# Mutating a nanobody against CDGSH iron-sulfur domain-containing protein 1

The target is CDGSH iron-sulfur domain-containing protein 1 from Trichinella: MPTFMDIARDFFIFVVGTCTGYLISKSTELGSKKEQLVNLSIEKESAKIVHSVDIEDIGELKAYCRCWRSKSFPFCDGSHTDHNINTGDNVGPLIVKRSP

The starting nanobody, numbered sequentially like the target, is: EVQLVESGGGLVQPGGSLRLSCAASGFTYSDDPESWVRQAPGKGLEWVSYISGDGSYTNYADSVKGRFTISRDNSKNTLYLQMNSLRAEDTASYYCAREDYSRGGKMVWGQGTLVTVSS

Modelled complex:
Amino acid sequence: MPTFMDIARDFFIFVVGTCTGYLISKSTELGSKKEQLVNLSIEKESAKIVHSVDIEDIGELKAYCRCWRSKSFPFCDGSHTDHNINTGDNVGPLIVKRSP
Amino acid sequence: EVQLVESGGGLVQPGGSLRLSCAASGFTYSDDPESWVRQAPGKGLEWVSYISGDGSYTNYADSVKGRFTISRDNSKNTLYLQMNSLRAEDTASYYCAREDYSRGGKMVWGQGTLVTVSS
């Protein structure tokens, strides 16, 4: 016949296993949700990130970030190059220029 | 034809300084952005620094920040890397790279210049 200690042990093992499984599942979901975000770190205190540029402020050529890694966002700071080298990706900036 | 030629590499003791130069020729735009990328013996490529075409934006890898300074002189078509407080870990071949915007941002590479930091 099972003793009280046998039943208590089995219940404890069940609870620990359930909690462990839940925490692992939550960690996996959190990682997945982060992978769905395009903007991981830039101005997260703002509700939406919008930048505007007057045409007169674009001298001969300006490069705008499309990798969402620039520390000078919205301007390109070369972060796409480091990202591409490390990952094999092919992202690059938006180039806005006056015709010669 | 477009060309990048690095110079200024050599042997230096730890704590020493070097200035690398990269002469550009044949490019349509004078203000394509440029980078320094290095490769230590037996290792992969490591991005070191970036400068925008007009020089207004610079960026550095954490491993060199505060020790290296990128600059450019567009009137001379020359890119520079000032390297101070050199360490053994900085031993590498240093390449300049330029994003040729007249050709869709195609990366153009120099031949490299070797920097050896050793006692």

All structures and binding effects here come from computation rather than measurement.

## S to D at position 56, Y to D at position 101

The starting binder has no reliable pose, so neither S56 (CDR2) nor Y101 (CDR3) has assignable partners. Replacing both with aspartate decreases predicted affinity. The pose remains uncertain, leaving no structural explanation, and the start stays the running best.

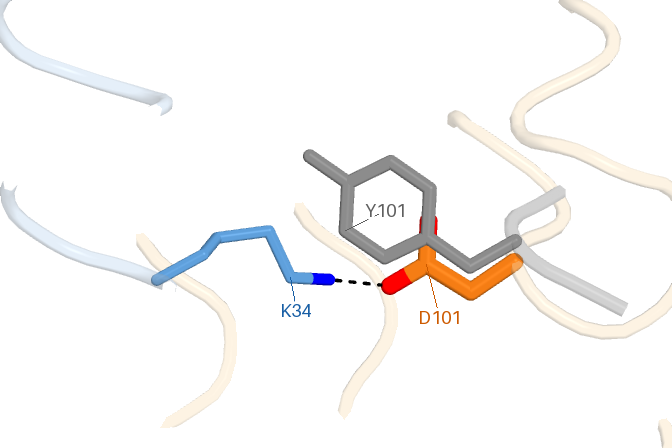
Y to D at position 101 with target K34, the old binder overlaid on the new pose; the old side chain is gray, the new orange and the target blue. Each close-up shows one of several predicted models, with close polar atoms joined by dashes; the description keeps to bonds found in a majority of the models.

## D to T at position 31

Binder D31, in CDR1, likewise has no defined partners. The threonine mutant is a better predicted binder and becomes the running best. A pose emerges, with T31 hydrogen-bonding to target E60, including a backbone bond. Removing a negative charge near this glutamate probably helps.

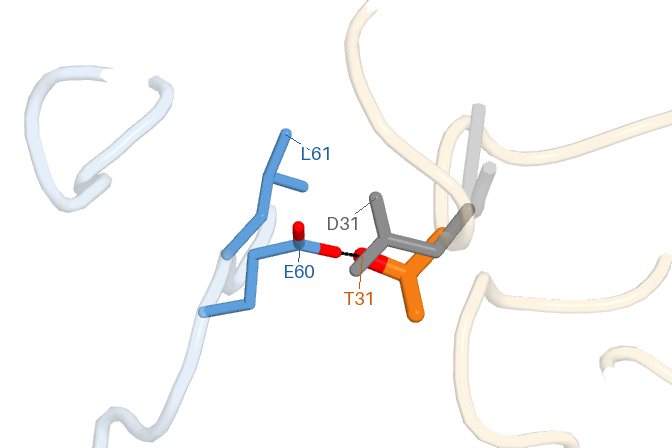
D to T at position 31, with target E60 and L61.

## D to L at position 54

In CDR2, D54 forms a salt bridge with target K62. With leucine, predicted affinity decreases sharply. The pose becomes unreliable, suggesting that the charge pair helps hold the binder in place.

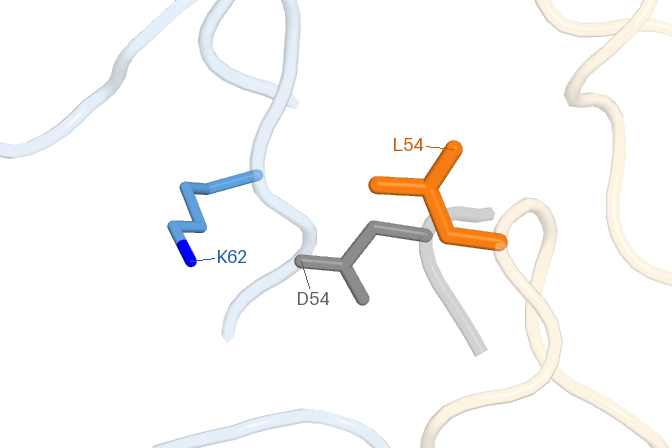
D to L at position 54, with target K62.

## Y to S at position 57, E to Q at position 99

Binder Y57 (CDR2) rests against target S72 and F75, while E99 (CDR3) hydrogen-bonds to target H80. The double mutant comes out far behind in the prediction. No dependable pose survives; the lost ring, the lost charge or both could be responsible.

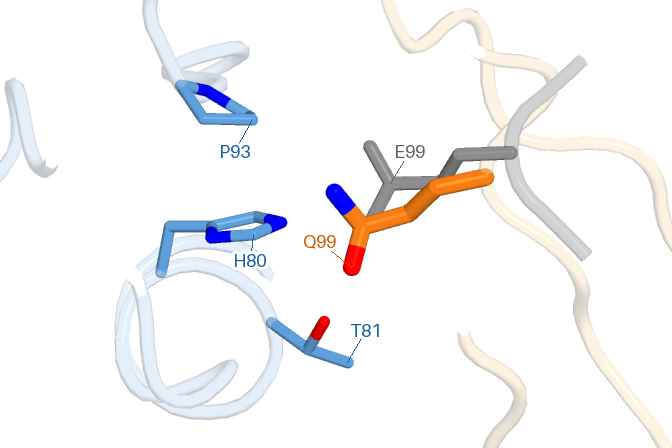
E to Q at position 99, with target H80, T81 and P93.

## G to Y at position 53

G53, in CDR2, makes no lasting target contact. Tyrosine is predicted to be beneficial and joins the running best. It lies against target E60 and L61 and hydrogen-bonds to the L61 backbone, probably filling space that glycine leaves empty. Binder T31 now leans on both residues in place of Y29, T28 leaves target P100, and N59 gains a hydrogen bond to target S79.

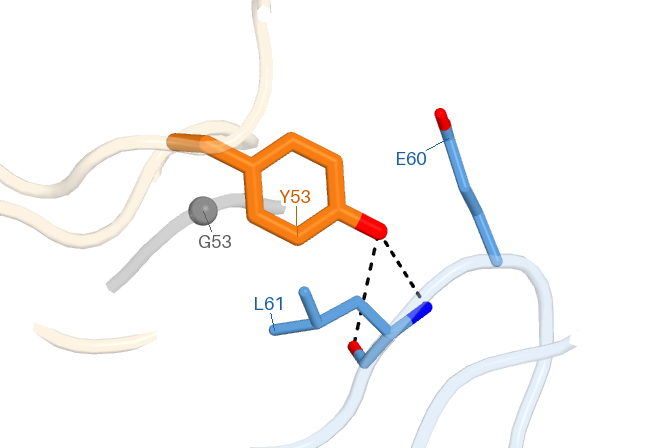
G to Y at position 53, with target E60 and L61.

## Y to K at position 57

Lysine replaces the ring that meets target S72 and F75. This mutant is a much poorer predicted binder. K57 reaches the same partners, but a flexible, charged chain may suit F75 less well than a ring. Binder T31 also loses its packing with target E60 and L61, and Y53 with E60.

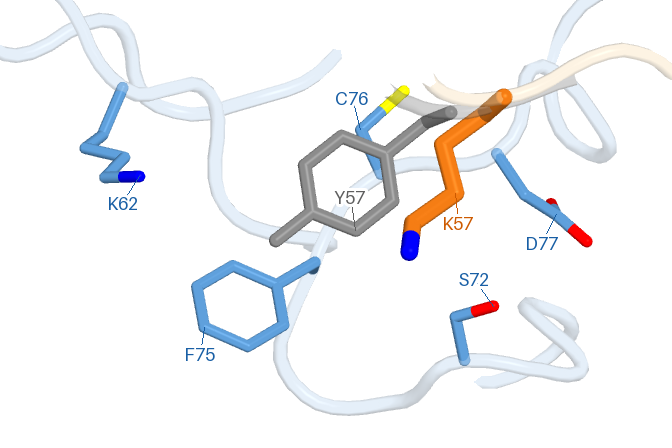
Y to K at position 57, with target K62, S72, F75, C76 and D77.

## S to N at position 35, Y to F at position 53

Binder S35 (CDR1) has no stable partner; Y53 contacts target E60 and L61 and bonds to the latter's backbone. Predicted affinity increases, and both mutations enter the running best. F53 keeps the packing without the hydrogen bond, N35 grazes target T81, and binder E99 gains a hydrogen bond to T81. The hydroxyl seems dispensable, though neither mutation can be credited alone.

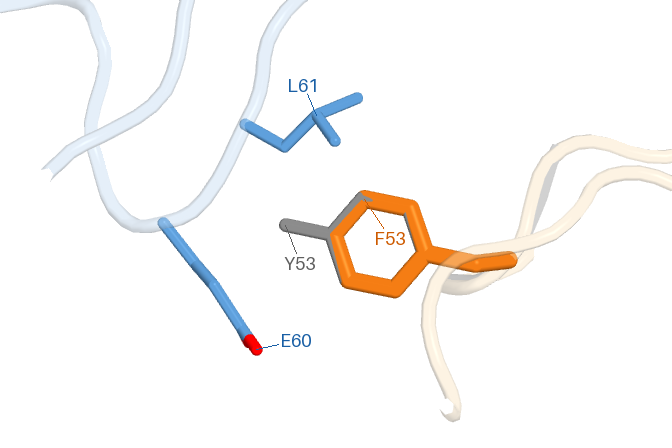
Y to F at position 53, with target E60 and L61.

## Y to G at position 101

Binder Y101 now covers target L61 and I95. Glycine is predicted to be strongly deleterious. It makes no steady contact, presumably leaving this hydrophobic patch exposed, and binder T31 and F53 both lose their packing with target E60.

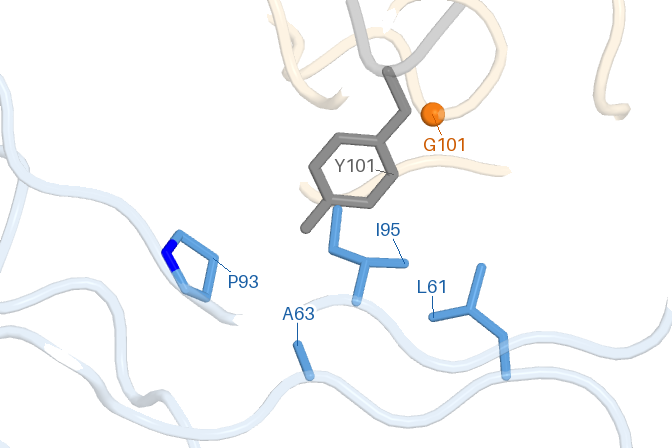
Y to G at position 101, with target L61, A63, P93 and I95.

## Y to P at position 101

Proline takes the place of the same tyrosine over target L61 and I95. The mutant is far inferior by the score. P101 finds no lasting partner: although nonpolar, it is probably too short, and it may constrain the loop.

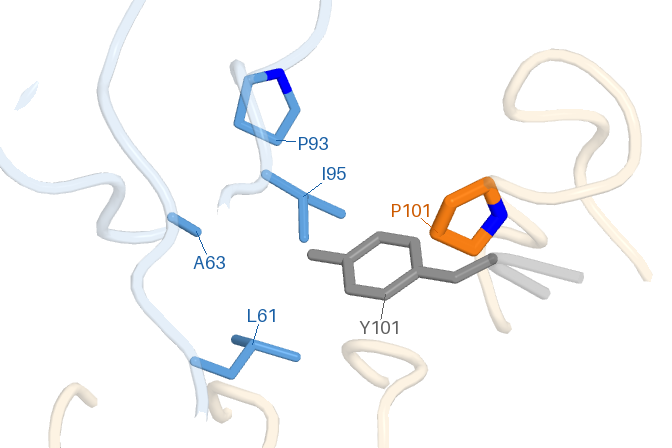
Y to P at position 101, with target L61, A63, P93 and I95.

## F to R at position 53

Binder F53 lies against target E60 and L61. Arginine lowers predicted affinity greatly. It forms a salt bridge with E60, touches L61 and bonds to its backbone, but binder T31 loses its packing with both. The polar gains apparently cannot replace the fit of a ring.

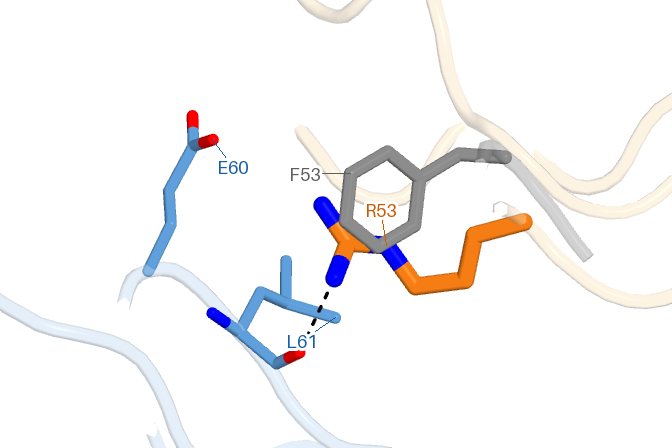
F to R at position 53, with target E60 and L61.

## Y to R at position 101

Arginine replaces the ring spanning target L61 and I95. In the prediction, the mutant falls well behind. R101 only brushes L61, and a new hydrogen bond from binder N35 to target T81 does not compensate. A charged side chain, however long, seems ill suited to this nonpolar patch.

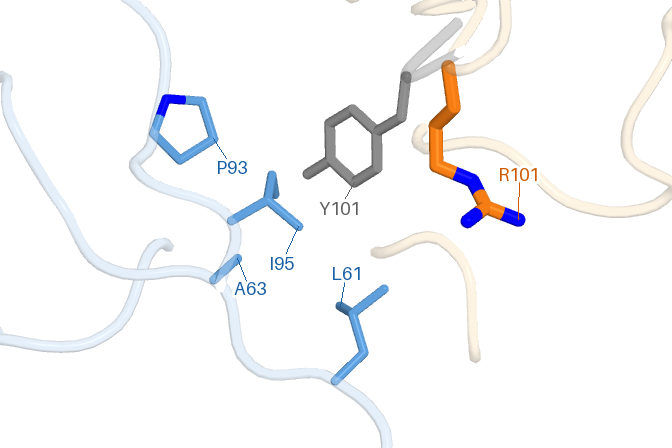
Y to R at position 101, with target L61, A63, P93 and I95.

## E to L at position 99

Binder E99 sits against target H80 and hydrogen-bonds to it and T81. Leucine gives a much poorer predicted binder. Its side chain cannot make these bonds and the pose becomes uncertain, which points to E99 as a polar anchor.

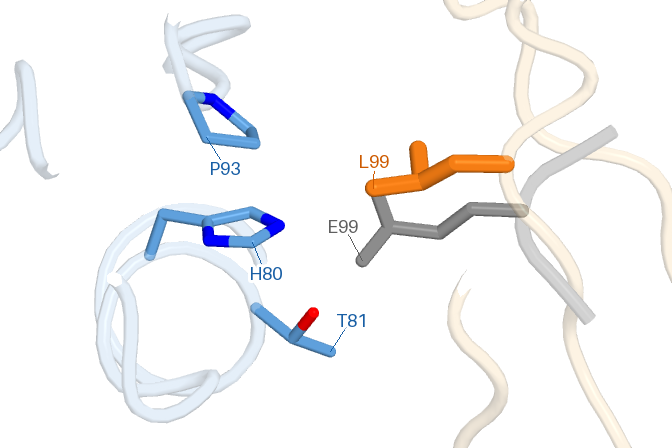
E to L at position 99, with target H80, T81 and P93.

## Y to F at position 50, N to T at position 59

In CDR2, Y50 contacts target D77 and G78, while N59 touches D77 and hydrogen-bonds to it and S79. Together the mutations are predicted to be highly deleterious. F50 keeps its partners, and T59 bonds to the D77 backbone but misses S79. That lost bond may matter, as may the missing tyrosine hydroxyl.

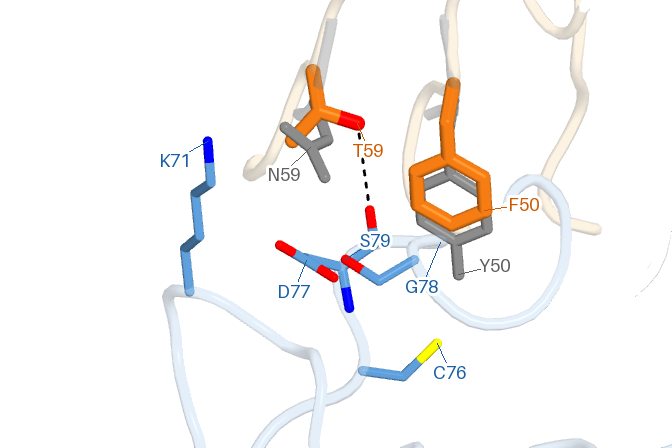
Y to F at position 50 and N to T at position 59, with target K71 and C76 through S79.

## Y to N at position 50

Asparagine replaces the ring lying on target D77 and G78. Predicted affinity decreases. N50 hydrogen-bonds to the D77 backbone, and binder S52 and Y57 gain contact with D77, perhaps partly offsetting the ring's lost packing.

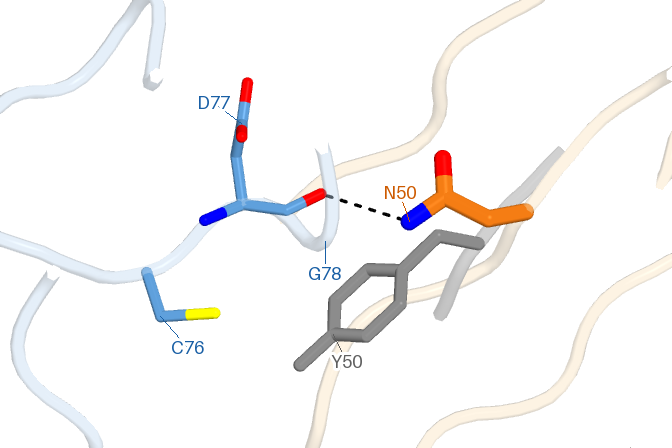
Y to N at position 50, with target C76, D77 and G78.

## T to L at position 31, Y to S at position 50

Binder T31 touches target E60 and L61, and Y50 touches target D77 and G78. The pair is markedly inferior by the score. L31 retains only L61; S50 retains G78 and bonds to its backbone. Binder Y101 also loses target L61, and F53 loses E60. Thinner coverage of either site could explain the decline.

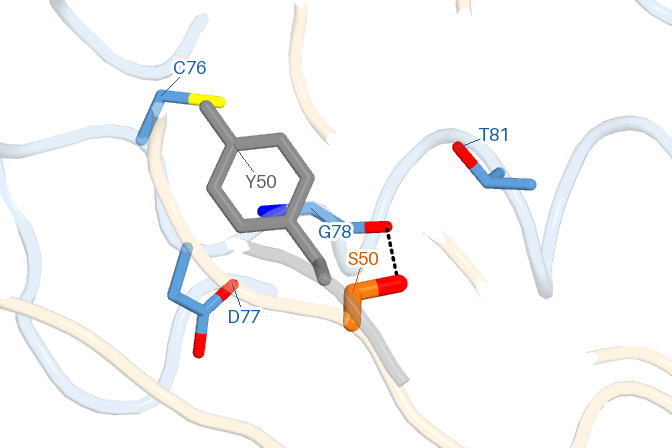
Y to S at position 50, with target C76, D77, G78 and T81.

## F to G at position 53, S to G at position 56

Binder F53 covers target E60 and L61, whereas S56 has no steady partner. Predicted affinity drops steeply. Neither glycine holds the target, and binder Y29 replaces T31 on E60 and L61, also bonding to target K97. The missing ring is the likelier cause, although S56 changes too.

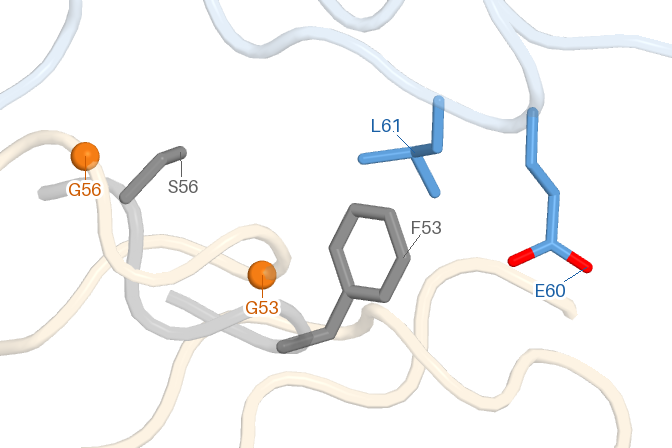
F to G at position 53 and S to G at position 56, with target E60 and L61.

## Y to V at position 57, N to R at position 59

Binder Y57 meets target S72 and F75, and N59 bonds to target D77 and S79. This mutant comes out far behind in the prediction. R59 forms salt bridges with target D77 and D82, while V57 touches D77 instead of S72 and F75. The charge pairs apparently do not repay the lost ring contacts and original hydrogen bonds.

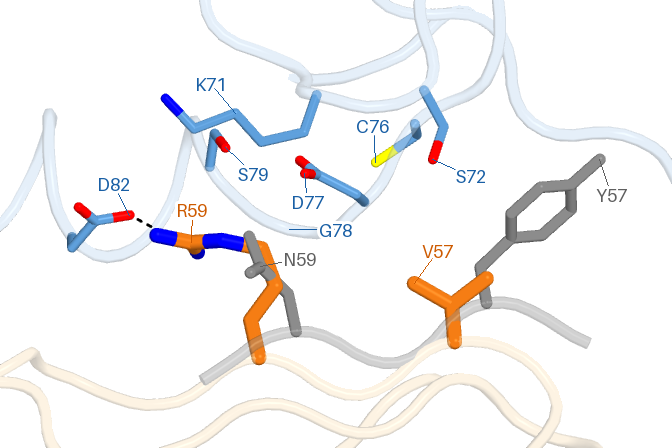
Y to V at position 57 and N to R at position 59, with target K71, S72, C76 through S79 and D82.

## Y to F at positions 50 and 101

Binder Y50 rests on target D77 and G78, and Y101 on target L61 and I95. Removing both hydroxyls yields a far poorer predicted binder. F50 keeps its contacts, F101 keeps only I95, and binder T31 and F53 lose packing with target E60. These shifts do not fully explain so large an effect or show which hydroxyl matters.

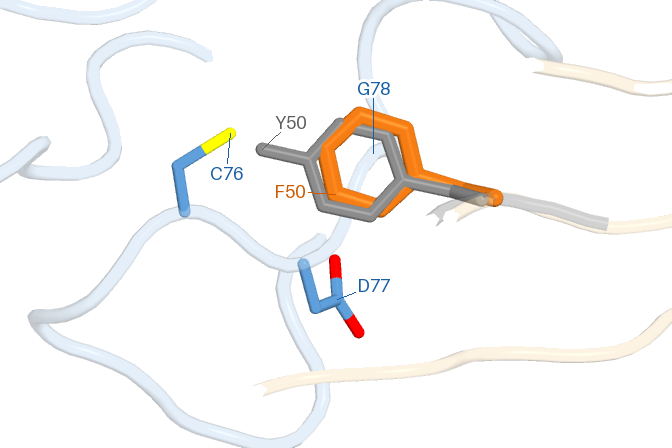
Y to F at position 50, with target C76, D77 and G78.

## S to Y at position 30

Binder S30, in CDR1, just skims target E60. Tyrosine is predicted to be neutral and is not carried forward. Y30 leans on E60 and hydrogen-bonds to it, but binder T31 loses its packing there, so one contact seemingly replaces another.

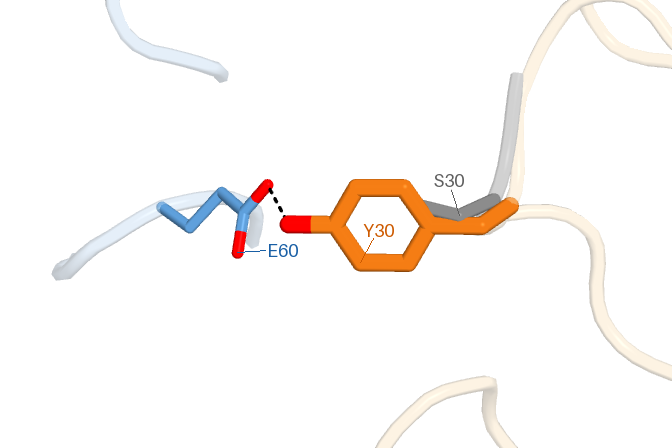
S to Y at position 30, with target E60.

## The final design and what the target favors

The best design overall carries D to T at position 31, S to N at position 35 and G to F at position 53. It has a confident modelled interface and is a far better predicted binder than the start.

Its sequence is: EVQLVESGGGLVQPGGSLRLSCAASGFTYSTDPENWVRQAPGKGLEWVSYISFDGSYTNYADSVKGRFTISRDNSKNTLYLQMNSLRAEDTASYYCAREDYSRGGKMVWGQGTLVTVSS

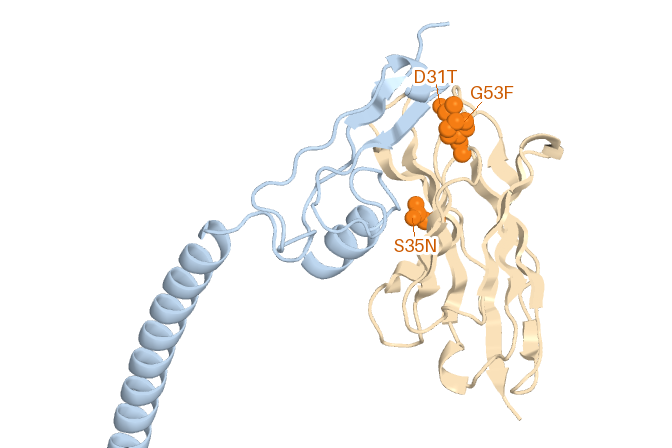
The final complex, with the target pale blue, the binder pale orange and side chains that differ from the start as orange spheres.

The predictions favor aromatic rings at binder position 53, over target E60 and L61, and tyrosines at 101 over L61 and I95, 57 against S72 and F75, and 50 over D77 and G78. Small, neutral T31 suits the surface beside E60. Polar anchors complete the site: binder E99 bonds to target H80 and T81, and N59 to D77 and S79, while position 54 favors aspartate over leucine. N35 is supported only together with F53. In the framework, untested W47 contacts target T81 and D82, V37 contacts I85, and K65 sits near the like charge of target K71.

The predictions disfavor shrinking the rings, replacing them with charged chains or making the acidic anchors hydrophobic. Even new salt bridges fail to rescue such ring losses. Many poorer mutants also loosen the packing of binder T31 and F53 against target E60, so a local gain is best judged by what it disturbs elsewhere.